Side-chain changes in a nanobody against a STAS/SEC14 domain

The target was a STAS/SEC14 domain-containing protein from Hydrogenimonas: MQIKTSGVFIELTQADGEVYVEFTLVGKLTHEDYETFVPFIESAVKNLPPRSLNILVDMSRFEGWTLEAAWDDFKFGLEIRKDINKMAVVGDKKWEELFTKMAGWLISGKAKFFRSREDARSWLTGR

The starting binder was a 119-residue nanobody: QVQLAETGGGLVQPGGARTLSCAASESSLRINIMGWYRQAPGKPRELVAEIADDGGTNYGDSLKGRFTISRDNAANTVNLQMNNLAPEDTALYYCNAVIRARGVEVAYWGQGTQVTVSS

The site comprised a target strand, from G7 to A15, and a helix bearing D33, T36, F37, F40 and S43. Binder G103, E105 and A107 in CDR3, with framework W109, hydrogen-bonded backbone to backbone with target V8, I10 and L12, while neighboring side chains met the helix. Numbering ran sequentially along each chain, without an antibody scheme. All complexes were computed models, and all outcomes were predictions drawn from them rather than measurements.

1. R102P replaced a CDR3 arginine that lay against target E32 and formed a salt bridge with it. The predicted effect on binding was negative. Proline kept no stable contact and the binder shifted position, perhaps because the ring restricted the loop's backbone.

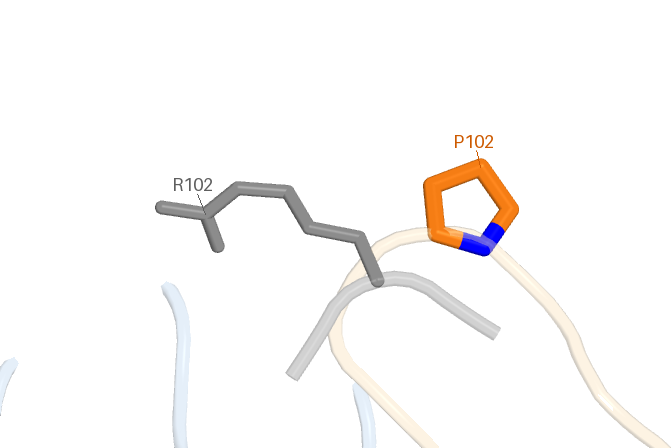
R102P with the old binder overlaid on the new pose; close-ups show old side chains in gray, new ones in orange and target residues in blue, though none is near enough here. These views use one predicted model apiece and draw its polar contacts as dashes; the text goes by what most predictions agree on, which may be fewer bonds.

2. I99P+R102I+Y108E changed CDR3 residues that touched target F40, E32 and L12, respectively. The variant was predicted to bind far less readily. It could not be placed reliably, and although lost hydrophobic packing was a plausible cause, no single change could be blamed.

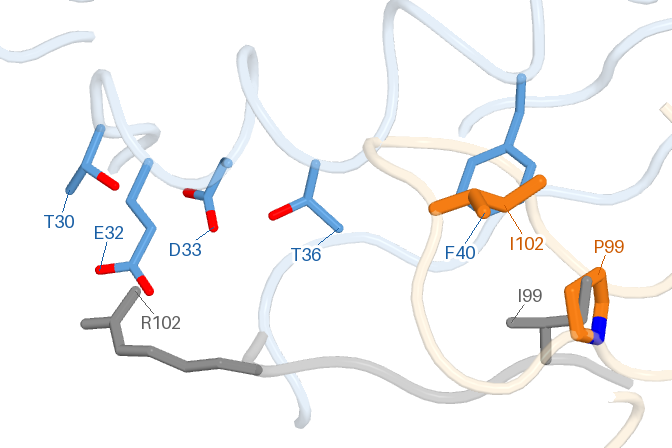
R102I and I99P overlaid on the earlier pose, with target T30, E32, D33, T36 and F40.

3. E105Y replaced a glutamate that paired with the target strand, rested on F9 and formed a salt bridge with K4. Against the working design, the prediction was far worse. No dependable complex emerged; losing the charge pair may have mattered in this setting.

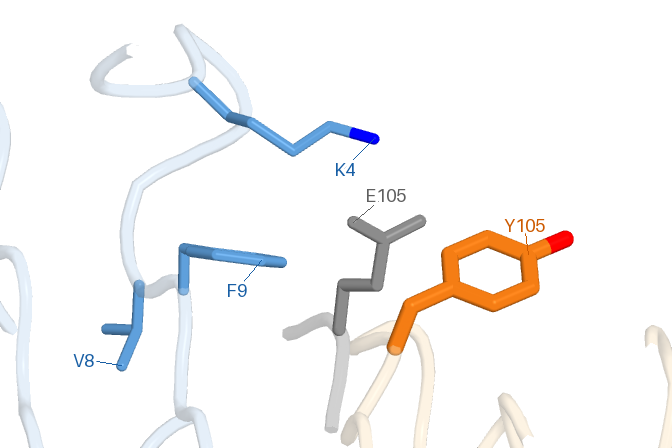
E105Y overlaid on the earlier pose, with target K4, V8 and F9.

4. V106Y changed the CDR3 valine that met target I10 and F40, linking strand and helix. It made the modeled interaction far weaker. The binder's placement became uncertain, suggesting that the space could not hold a large, polar-tipped ring.

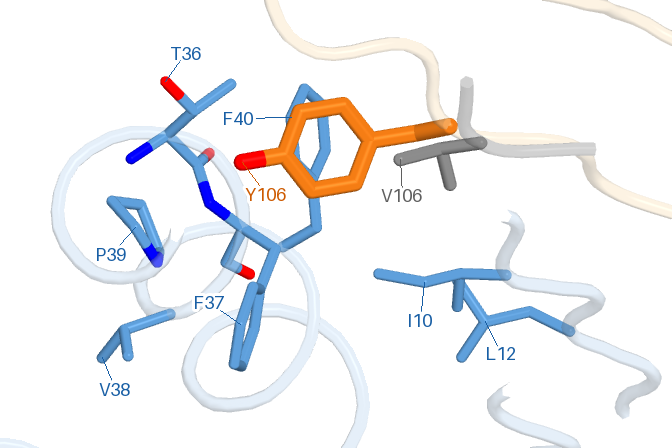
V106Y overlaid on the earlier pose, with target I10, L12 and T36 through F40.

5. L29R+R100K+R102L altered a CDR1 leucine touching target F40, a CDR3 arginine without a steady partner, and the arginine paired with target E32. The predicted effect was strongly negative. No reliable arrangement was found. A charge beside F40 may have been costly, but L29R was never tested alone.

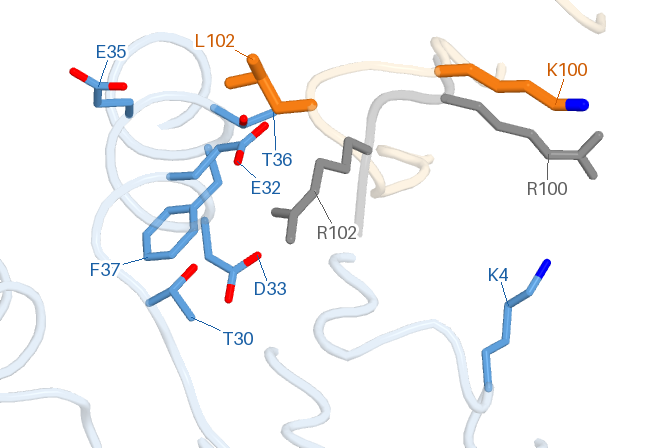
R102L and R100K overlaid on the earlier pose, with target K4, T30, E32, D33 and E35 through F37.

6. I33T changed a CDR1 residue that had no lasting contact with the target. The variant was predicted to bind more readily and became the working design. Threonine made no steady contact either, but binder V104 gained target F37, and framework Q3 and Q111 gained hydrogen bonds to target Q14, the latter to its backbone. The benefit was presumably indirect, through the seating of the loops.

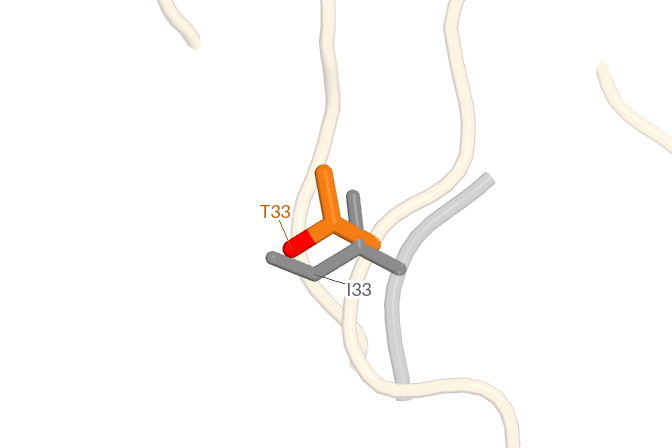
I33T, with no target residue near enough to draw.

7. V104L lengthened a CDR3 side chain resting on target T36 and F37. The prediction was worse than for the working design. Leucine also reached target V8, I10 and F40, while target Q14 gained contact with binder Q1 and lost its hydrogen bond from Q111. The extra bulk may have displaced the paired strand, so wider contact did not mean better fit.

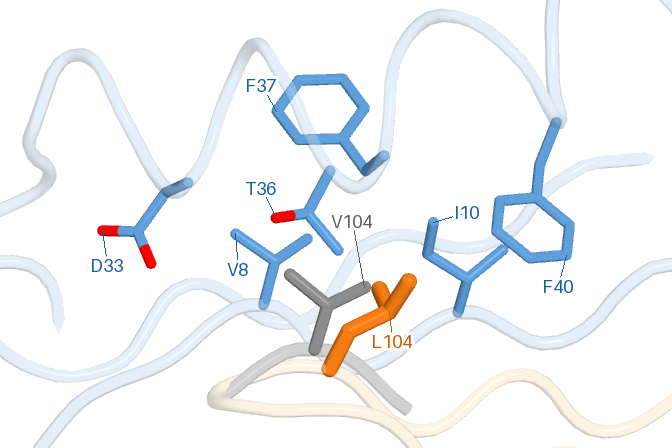
V104L with target V8, I10, D33, T36, F37 and F40.

8. I99F put an aromatic ring in place of the isoleucine against target F40. Relative to the working design, the computed interaction was far weaker. The binder found no well-defined position, possibly because the rigid ring did not fit where a branched aliphatic chain had.

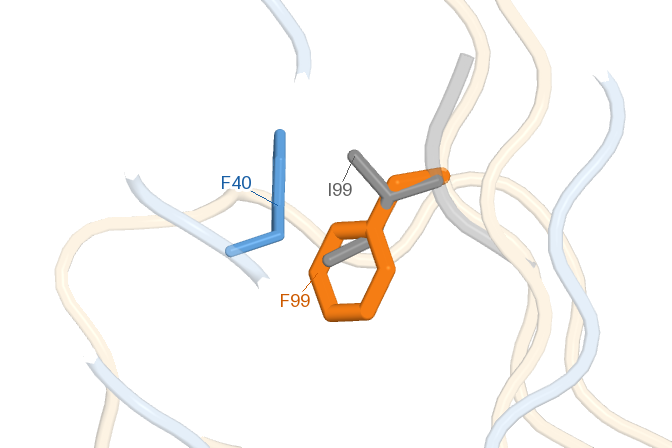
I99F overlaid on the earlier pose, with target F40.

9. G103D+V106I+Y108L changed the glycine bonded to target V8, the valine on I10 and F40, and the tyrosine on L12. The predicted effect was about neutral, and the changes were not kept. Aspartate retained the backbone bond but sat near the like charge of target D33. Isoleucine added target F37, binder V104 traded F37 for D33, and leucine still met L12. Added packing may have offset repulsion.

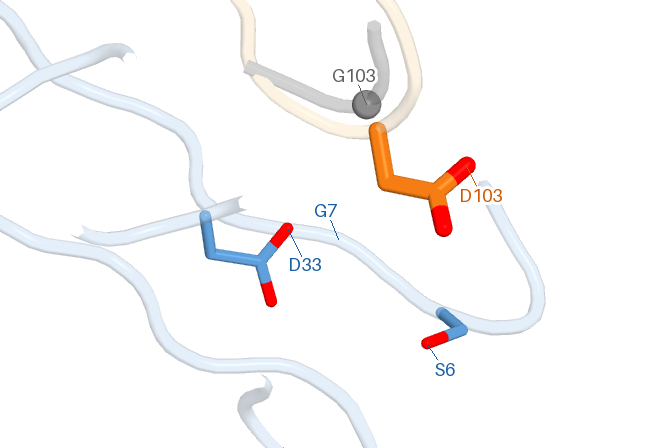
G103D with target S6, G7 and D33.

10. G103Q+V106L+A107P altered the same glycine and valine, plus the alanine that touched target E11 and hydrogen-bonded to the backbone of I10 and L12. The variant was expected to bind far less readily. No trustworthy complex resulted. Proline lacks the amide hydrogen needed for strand pairing, making it a likely cause, although the other changes could have contributed.

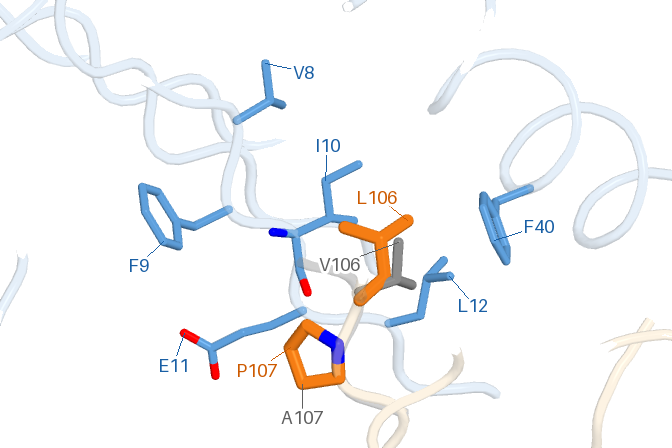
V106L and A107P overlaid on the earlier pose, with target V8 through L12 and F40.

11. I99L+R102L+Y108R replaced the partners of target F40, E32 and L12. The prediction came out far worse than for the working design. The binder sat differently: L99 had no steady partner, R108 only grazed target E35 and P39, and L102 lay among target V38, I41, E42, F76, E79 and I80. That largely hydrophobic patch apparently did not compensate for the original fit.

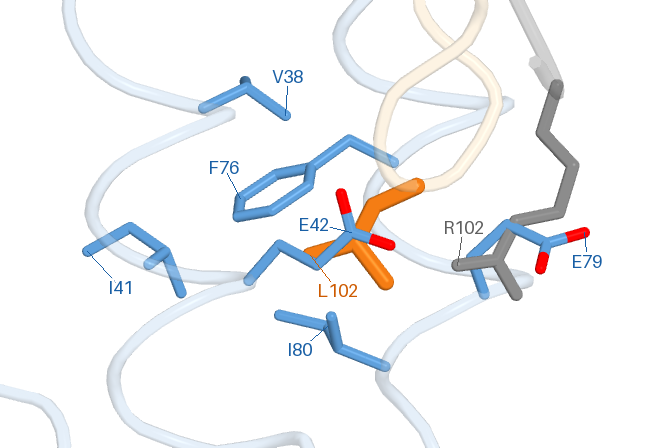
R102L with the old binder overlaid on the new pose, beside target V38, I41, E42, F76, E79 and I80.

12. R102S shortened the side chain salt-bridged to target E32. It left the modeled interaction neither appreciably stronger nor weaker and was not carried forward. Serine hydrogen-bonded to E32, suggesting that the salt bridge was dispensable.

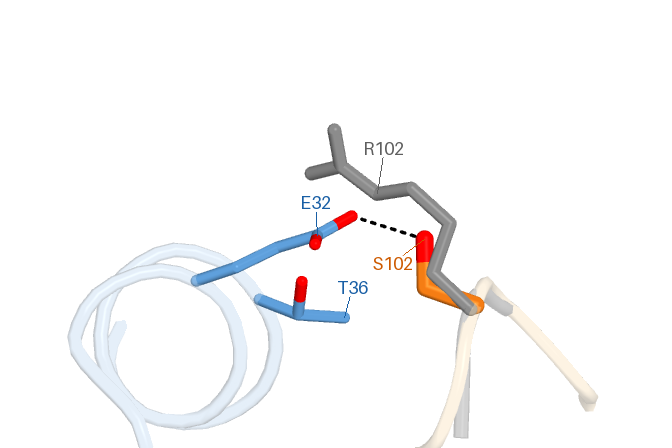
R102S with target E32 and T36.

13. R102P again replaced the partner of target E32, now in a binder carrying I33T. The predicted effect was strongly negative. The binder shifted, and proline held no lasting contact. Since serine had been tolerated, backbone restriction seemed a better explanation than lost charge.

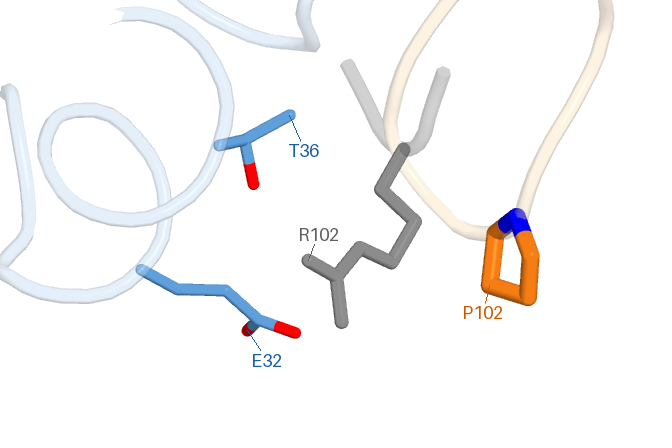
R102P with target E32 and T36.

14. V104Q introduced an amide where valine had met target T36 and F37. The variant was predicted to bind far less readily. Its position on the target was unresolved. Taken with V104L, this suggested a site that disfavored extra length, especially with added polarity.

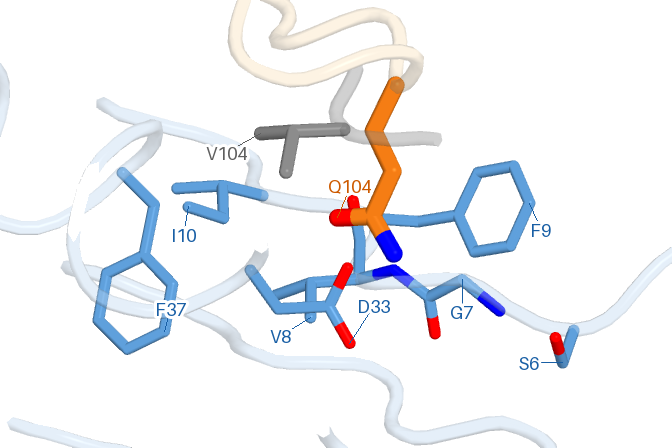
V104Q overlaid on the earlier pose, with target S6 through I10, D33 and F37.

15. A101V enlarged a CDR3 alanine that only brushed target T36. The prediction was better, and the change joined I33T in the working design. Valine packed against T36, its added methyl groups probably filling a small gap beside the helix.

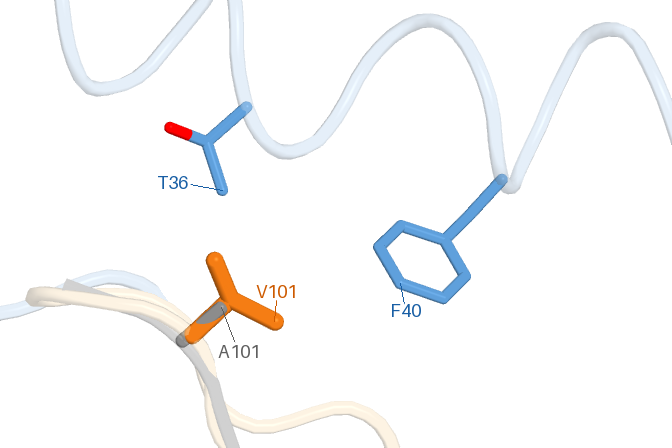
A101V with target T36 and F40.

16. R102S+G103R+Y108I changed the arginine then bonded to target E32 and T36, the glycine paired with V8, and the tyrosine on L12. Together they made the predicted interaction stronger, and all were kept. R103 retained the backbone bond, lay against target G7, hydrogen-bonded to the backbone of K28 and formed a salt bridge with D33. S102 had no stable partner and I108 only skimmed L12; binder L29 left target F40, while Q3 settled against target Q14. The new charge pair plausibly drove the gain, but no variant isolated it.

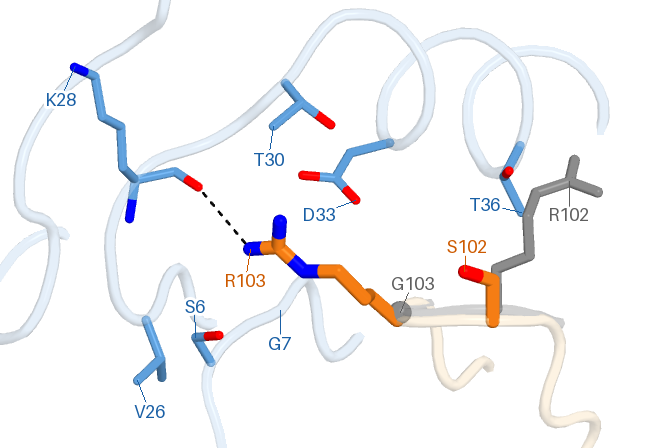
G103R and R102S with target S6, G7, V26, K28, T30, D33 and T36.

17. E105Y replaced a glutamate that still paired with target V8 and I10 and touched F9, but no longer bridged to K4. The predicted effect was negative, so glutamate stayed. Tyrosine preserved the strand pairing and the F9 contact, and binder L29 regained target F40; the contacts did not explain the loss.

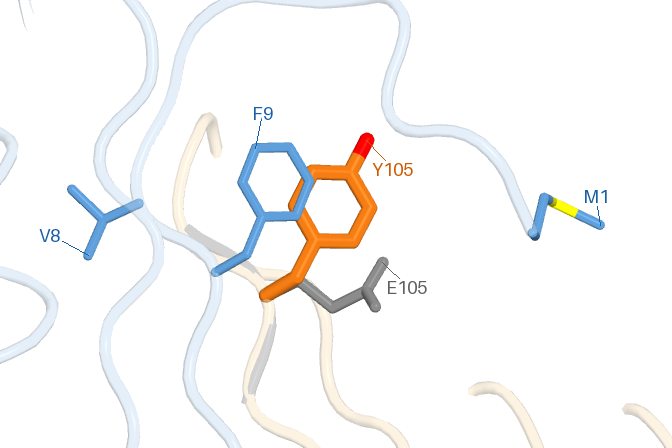
E105Y with target M1, V8 and F9.

The best design carried I33T+A101V+R102S+G103R+Y108I and was predicted to bind far better than the start, with a confidently modeled interface: QVQLAETGGGLVQPGGARTLSCAASESSLRINTMGWYRQAPGKPRELVAEIADDGGTNYGDSLKGRFTISRDNAANTVNLQMNNLAPEDTALYYCNAVIRVSRVEVAIWGQGTQVTVSS

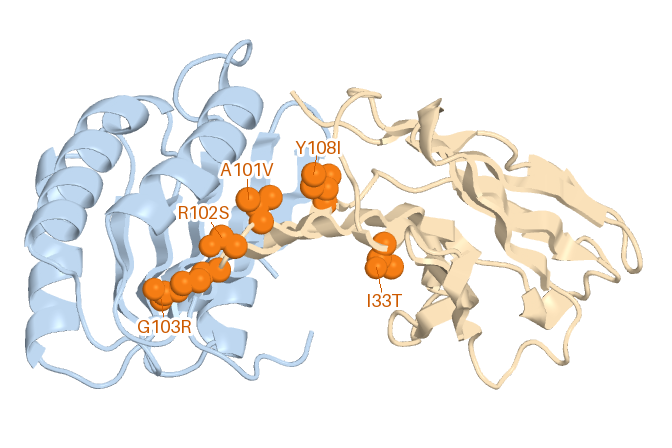
The final complex, with the target pale blue, the binder pale orange and side chains that differ from the start as orange spheres.

The predictions favored a binder that extended the target's sheet, pairing the backbones of positions 103, 105, 107 and 109 with target V8, I10 and L12. Toward the helix they favored branched aliphatic side chains: I99 on target F40, V101 on T36, V104 on T36 and F37, and V106 between I10 and F40. Isoleucine at 106 was tolerated in combination. Framework Q1, Q3 and Q111 added contacts with target S43, Q14 and A15.

The predictions also favored glutamate over tyrosine at binder position 105, threonine at 33 and, within a combined change, arginine at 103 facing target D33. Position 102 accepted arginine or serine, and 108 accepted leucine or isoleucine alongside other changes. They disfavored proline at 102, aromatic rings at 99 or 106, and longer side chains at 104. Proline at 99 or 107 and charges at 29 or 108 also seemed best avoided, though these appeared only in combinations.